Design review of a minibinder against a bacterial ankyrin repeat protein

The target was a bacterial ankyrin repeat domain-containing protein, possibly one domain of a longer chain. Its site spanned helices and loops, mixing nonpolar residues with charged ones, and the 71-residue starting binder met it mainly through its second and third helices and its tail. All structures and binding effects here were computed, not observed.

Target sequence: MNDDGSLLYACVANDTDLVRERIVGATPAQLKKSTQEHGTPLHAAALCGNTAAVDLLIAAGADLEAGNFVRNNPMLACIEAGELDMARCLLERGSSPTRKGLQNRGALSLLILHSWDRDFAERLLSLGVDVNATALDKQNLLGDAAGIDNGDAIDWLLGHGIDGAFLVEALRAALWHNAVDAVTLLLDRGADLDEMFTTAKGLGKSVYHWTATGDGRKPLLRLLLARGVDFTRAPARQISVTTGTTKLSPLDYARERLEMFPDATEIAENIALIEGTGR

Starting binder: DFDELVPLVSAVAKKIAKSDNEDDKLLGKAARYVIKAYKNSGDDDKKAIKKLMRILRRRLKNYAYKHDIDI

Predicted complex (target, then binder):
């Protein structure tokens, strides 16, 4: 970014003396000026970790709740970027702990997904953040943690009043995202594979079919076999798969896929594991 | 990452175009913007854009999960 004489440039450049100079007489328009790369001056200063510039901007009337191009306030942008010291600073200075950005995701969701820290999570709870609140499409926090294989966040949520009804969805998210350690942890903590399967819809009914045929899913396959999943059981009715529908067992489905794609070495290895000839 | 984000945007594009939800449309727009910015940036600028790409890739993967889109 070239110096255009703006307050935003001074913040992006992380030049505190230049910020002090250009903030004198700053208008509301100059405080709200935003780019897609940098957000407002407050976003830019915060993402640099520049506490002095942040305090100057707040004193000049910068909006702690200004949204960037994905509707994150400066605090949420810091959480998403892993700048937790500055995110804590902004929270102490009055940033809303309940602000939601894109897809209705708040601070605790972004913390779990990008920069997990137990102490910050405890602080958010003390400020009234609800661990059971959902984002867009009923996305819950246990599902967030499960989907990125965040075992420490899973343990923390289970100890802080996460609704046990979310266990089945979290298990489904972990399976979809190939989060092997999360699957292990959720099963050990009482998530029910049979309930997950019975309540699954659409492509969720074919979870074992795409475990047997998906790229890089051998560890998940080993885990499910060790947990007693029967890959030889055919569905009672037609179920959705990516190629249409099937009534084949996961094993016979994998055999059919290997016939179509004879060079699919991983599918051949998975078949061997299911048959008990692979190690 | 750029090689993962482009196919993912392509996989969800039809579903996002039909969505009634403006947040889904904004997610799609943000992802296309970041892809374009990455293509047009010099090597020095790509590091910051790669971070945004990883963030948006994760959100689009979750969108695909919620809507049964094969990726």
């Amino acid at each position: 970014m070239n110096d255009d004489g703006s307050l935003l440039y001074a913040c992006v450049a992380n030049d505190t003396d230049l910020v002090r100079e250009r903030i004198v007489g700053a208008t509301p328009a100059q405080l709200k000026k935003s780019t897609q790369e940098h957000g407002t001056p407050l976003h830019a200063a915060a993402l640099c970790g520049n506490t002095a510039a942040v305090d100057l901007l707040i004193a000049a009337g910068a909006d702690l709740e200004a949204g960037n191009f994905v509707r994150n306030n400066p605090m949420l942008a810091c959480i998403e970027a892993g700048e937790l010291d500055m995110a804590r600073c902004l929270l102490e200075r009055g940033s809303s702990p309940t602000r939601k950005g894109l897809q209705n995701r708040g601070a605790l969701s972004l913390l779990i997904l990008h920069s997990w820290d137990r102490d910050f999570a405890e602080r958010l709870l003390s400020l009234g953040v609800d661990v059971n609140a959902t984002a867009l499409d009923k996305q819950n926090l246990l599902g967030d943690a499960a989907g990125i294989d965040n075992g420490d966040a899973i343990d923390w949520l289970l100890g802080h009043g996460i609704d046990g009804a979310f266990l089945v969805e979290a298990l489904r998210a972990a399976l979809w995202h190939n989060a092997v350690d999360a699957v292990t942890l959720l099963l050990d903590r009482g998530a029910d594979l049979d309930e997950m399967f019975t309540t699954a819809k659409g492509l969720g009914k074919s979870v074992y079919h795409w475990t047997a045929t998906g790229d890089g899913r051998k560890p998940l396959l080993r885990l499910l076999l060790a947990r007693g999943v029967d890959f030889t059981r055919a569905p009672a009715r037609q179920i959705s798969v990516t190629t249409g529908t099937t009534k084949l067992s996961p094993l016979d489905y994998a055999r059919e896929r290997l016939e179509m794609f004879p060079d699919a070495t991983e599918i051949a290895e998975n078949i061997a594991l299911i048959e008990g000839t692979g190690r | 990452d750029f090689d993962e984000l482009v196919p993912l945007v392509s996989a969800v594009a039809k579903k996002i175009a039909k969505s009634d939800n403006e947040d889904d449309k904004l997610l799609g727009k943000a992802a296309r913007y970041v892809i374009k910015a990455y293509k047009n940036s010099g090597d020095d600028d790509k590091k910051a854009i790669k971070k945004l790409m990883r963030i948006l890739r994760r959100r689009l993967k979750n969108y695909a999960y919620k809507h049964d889109i094969d990726i």

Round 1. The binder took lysine in place of Tyr63, which grazed target Gln103, and isoleucine in place of Tyr65. Tyr65 had lain against target Glu169, Arg172, Ala173, Trp176 and His177, hydrogen-bonding to Glu169 and the Ala173 backbone. With both replacements, predicted engagement was greatly impaired. No reliable pose emerged. Losing the well-connected Tyr65 was the likelier cause, though this round could not separate the two.

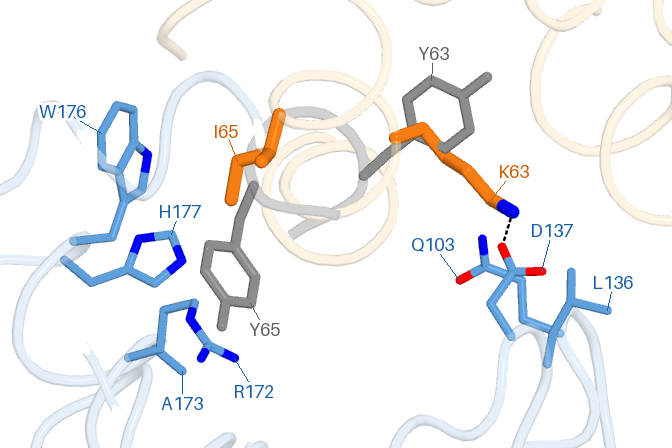
Replacements at binder positions 63 and 65 near target Gln103, Trp176 and His177, with old side chains gray, new ones orange and target residues blue. Dashes in these pictures mark polar contacts in a single prediction; the text goes by what most predictions agree on, which may be fewer bonds.

Round 2. Methionine went in place of Asn62, which only brushed target Arg105, Gln139 and His177. This binder was expected to bind far more avidly than the starting one and became the working design. Met62 rested on target Gly147, and binder Asp23 gained contact with target Leu136. A flexible, nonpolar side chain probably covered the surface at the glycine better than a short amide could.

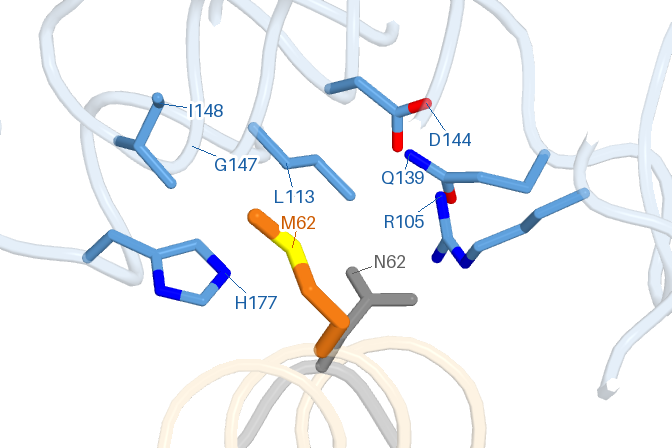
Methionine in place of Asn62, with target Asp144, Gly147 and Ile148.

Round 3. Alanine went in place of Tyr33, which touched target Gln36 and Glu37, and glutamate in place of Lys66, which contacted target Asp137, hydrogen-bonded to Gln139 and formed a salt bridge with Glu169. The pair was predicted to be far worse than the working design. Ala33 barely reached Gln36, and Glu66 kept only packing against Gln139. Reversing a charge beside two acidic target residues plausibly hurt, although neither replacement was tested alone.

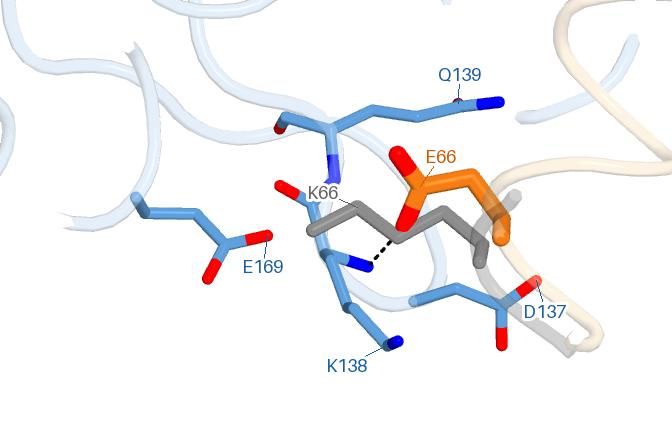
Glutamate in place of Lys66, with target Asp137, Gln139 and Glu169.

Round 4. Glycine went in place of Ala30, which sat against target Phe69. With glycine present, the modelled hold tightened, and the replacement was kept. Gly30 itself hardly touched the target, but binder Lys51 gained a salt bridge to target Glu83 and binder Tyr33 a hydrogen bond to target Glu37, while some leucine packing was lost. Removing the methyl group may have let the helices settle differently.

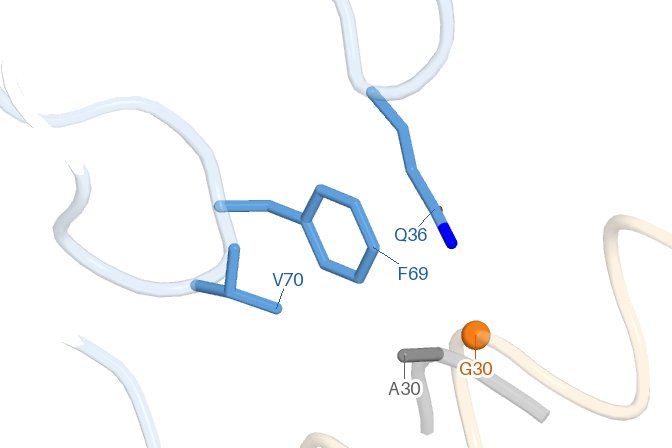
Glycine in place of Ala30, with target Gln36, Phe69 and Val70.

Round 5. Serine went in place of Tyr65, whose ring lay in the target patch around Trp176. This lowered predicted affinity sharply, and the complex had no dependable pose. Serine retained a hydroxyl but presumably lacked the reach and broad surface to bridge the patch.

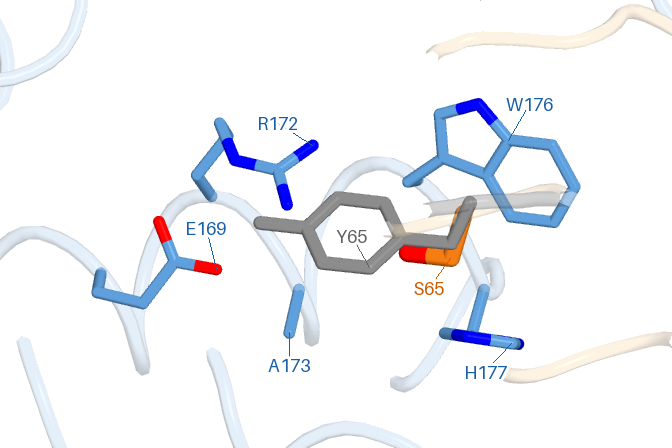
Serine in place of Tyr65, with target Glu169, Arg172, Ala173, Trp176 and His177.

Round 6. Proline went in place of Asp70, a tail residue that touched target Trp210 and hydrogen-bonded to Thr242. Computed engagement was severely impaired. Pro70 lay against target Leu203 and Thr242 without the hydrogen bond, and binder Arg59 ended up near the like-charged target Arg105. The tail may have needed aspartate's bond to hold its position.

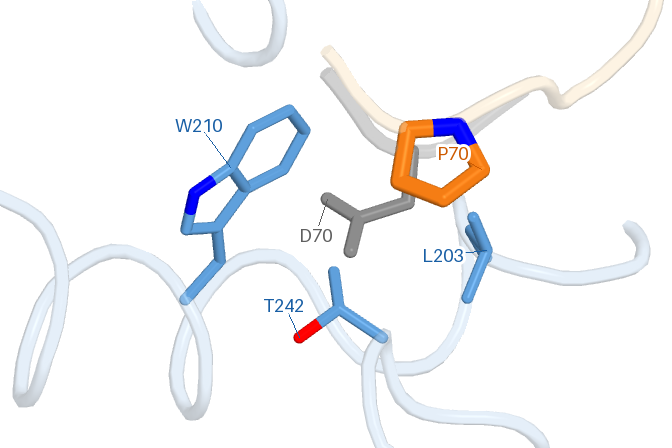
Proline in place of Asp70, with target Leu203, Trp210 and Thr242.

Round 7. Asparagine went in place of Asp70, the same partner of target Trp210 and Thr242. This binder was expected to bind much less avidly than the working design. Asn70 only leaned on Thr242, and binder Arg59 again approached target Arg105. Since a similarly shaped amide fared poorly too, the carboxylate itself seemed to matter.

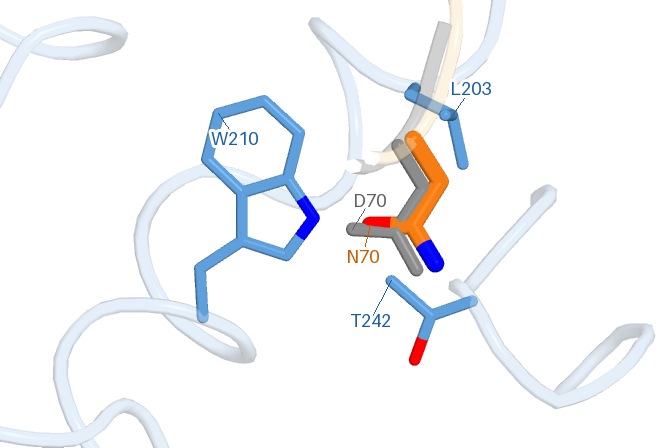
Asparagine in place of Asp70, with target Leu203, Trp210 and Thr242.

Round 8. Asparagine went in place of Tyr33, then hydrogen-bonded to target Glu37 and touching Gln36, and threonine in place of Arg58, which contacted target Leu113, His114 and Ile148 and bonded to the Leu113 backbone. The pair was predicted to be better and entered the working design. Asn33 hydrogen-bonded to Gln36, while Thr58 stayed against Leu113 and His114. Compact side chains may have fitted more easily, but neither could be credited alone.

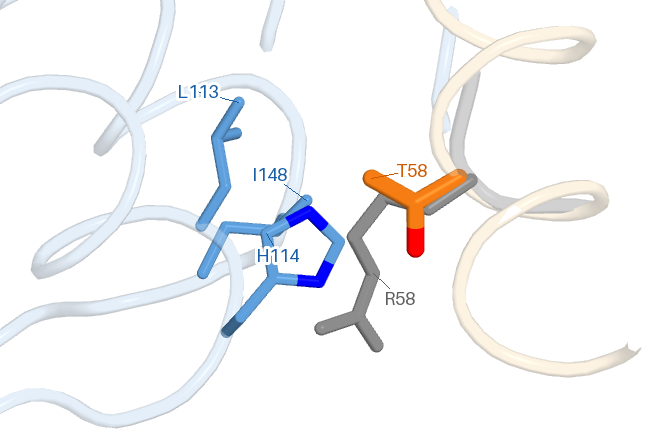
Threonine in place of Arg58, with target Leu113, His114 and Ile148.

Round 9. Glutamine went in place of Lys29, which skimmed target Gln36, and threonine in place of Ile71, which had no lasting target contact. With both present, the modelled hold stayed about the same, and neither was kept. Gln29 met target Phe69 and Thr71 remained free, changes apparently too peripheral to count.

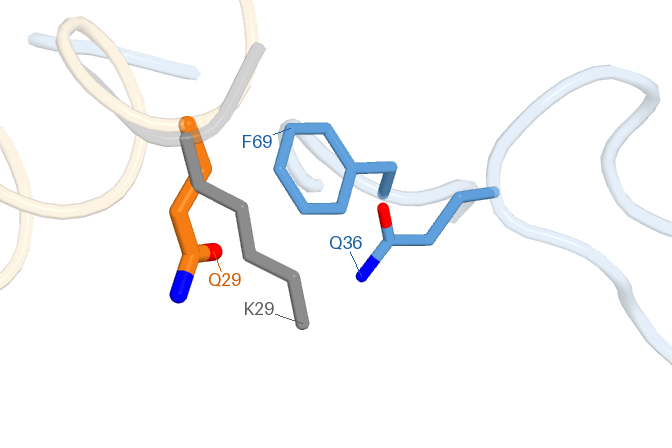
Glutamine in place of Lys29, with target Gln36 and Phe69.

Round 10. Threonine went in place of Asp24, which made no consistent contact with the target. Predicted affinity fell steeply. Thr24 grazed target Leu136, while binder Lys51 lost its contacts with target Ala81 and binder Arg59 its packing on target Leu102. The effect was probably indirect, perhaps because a beta-branched residue suited the start of the helix less well than aspartate.

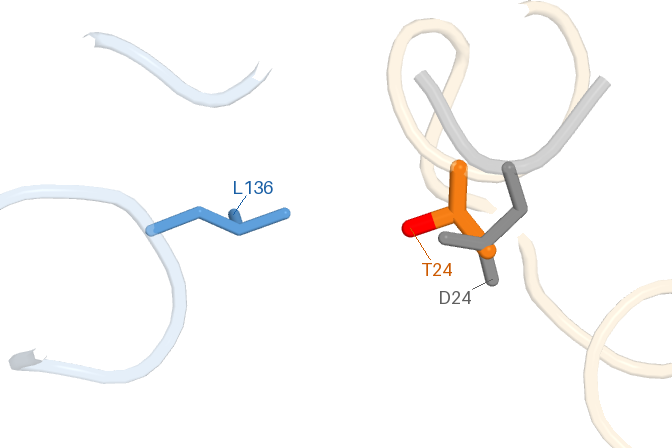
Threonine in place of Asp24, with target Leu136.

Round 11. Arginine went in place of Lys29, still only just touching target Gln36. Computed engagement was greatly reduced. Arg29 found no stable partner, and binder Arg59 drew near target Arg105. The contacts did not clearly explain so large a loss from a replacement that conserved charge.

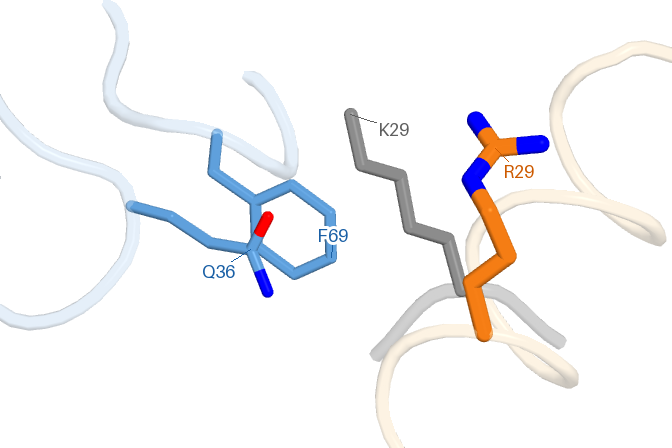
Arginine in place of Lys29, with target Gln36 and Phe69.

Round 12. Glutamate went in place of Met62, by then nestled against target Asp144, Gly147 and Ile148, and glycine in place of Tyr65, which covered the target's Trp176 patch. This binder was expected to bind far less avidly, and no credible pose was found. Glutamate might have been repelled by Asp144, but removing the tyrosine could have sufficed, as round 5 suggested.

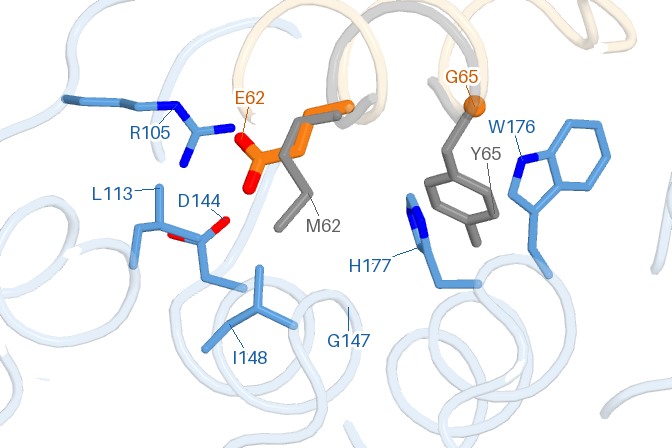
Replacements at binder positions 62 and 65, laid onto the earlier design's pose, with target Asp144, Gly147, Ile148 and Trp176.

Round 13. Arginine went in place of Ile55, which rested on target Glu80 and His114. The variant was predicted to be far worse than the working design. Arg55 touched both residues and Ala81 but made no salt bridge, and binder Lys51 lost its grip on target Ala81. The longer side chain seemingly crowded its neighbour.

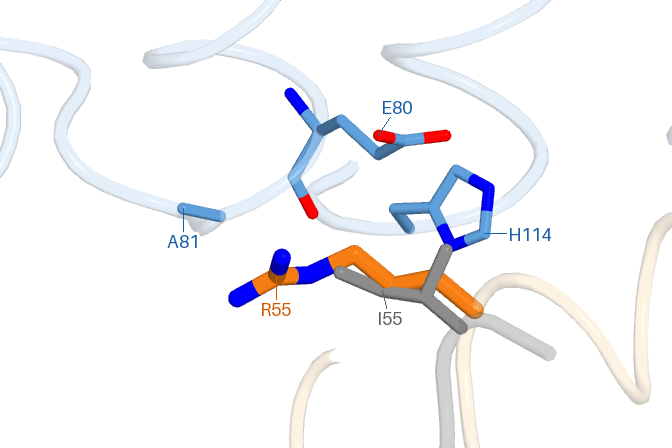
Arginine in place of Ile55, with target Glu80, Ala81 and His114.

Round 14. Tryptophan went in place of Lys29, at the edge of target Gln36. With it present, the modelled hold loosened greatly. Trp29 still only grazed Gln36, and binder Arg59 came off target Leu102. Together with the arginine and glutamine results, this hinted that added bulk was unwelcome, though no contact showed why.

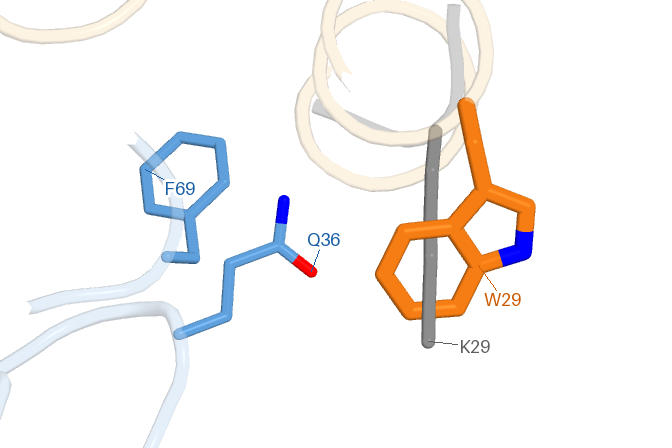
Tryptophan in place of Lys29, with target Gln36 and Phe69.

Round 15. Serine went in place of Asn33, which hydrogen-bonded to target Gln36. Predicted affinity was essentially unchanged, and asparagine stayed. Ser33 scarcely reached Gln36, so that bond probably contributed little.

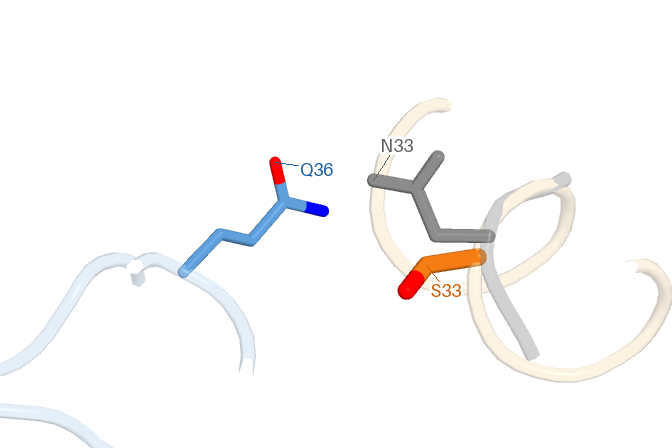
Serine in place of Asn33, with target Gln36.

The best design came from round 8 and carried Gly30, Asn33, Thr58 and Met62. It had a confidently modelled interface and was predicted to bind far better than the start.

Final binder: DFDELVPLVSAVAKKIAKSDNEDDKLLGKGARNVIKAYKNSGDDDKKAIKKLMRILRTRLKMYAYKHDIDI

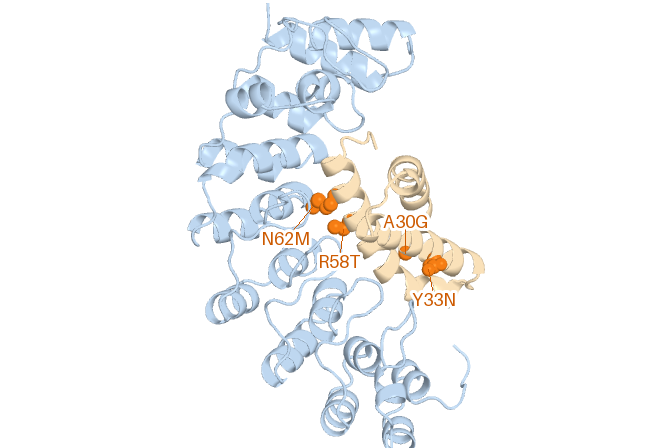
The final complex, target pale blue and binder pale orange, with side chains that differ from the start as orange spheres.

The predictions favored a binder centred on its third helix, with tyrosine at 65 across the target's Trp176 patch and nonpolar methionine at 62 over target Gly147 and Ile148. They also favored compact isoleucine at 55 against target Glu80 and His114, aspartate at 70 for target Thr242 and, less certainly, lysine at 66 beside target Glu169. Glycine suited binder position 30, threonine served at 58, and either asparagine or serine at 33. Salt bridges from binder Asp23, Lys51 and Arg59 to target Arg71, Glu83 and Glu80, respectively, completed the modelled interface, though those binder positions were never varied.

The predictions disfavored replacing binder Tyr65 or Asp70, arginine at 55, bulkier residues at 29, and threonine at 24. Those last two positions showed that a residue with little or no target contact was not necessarily free to change.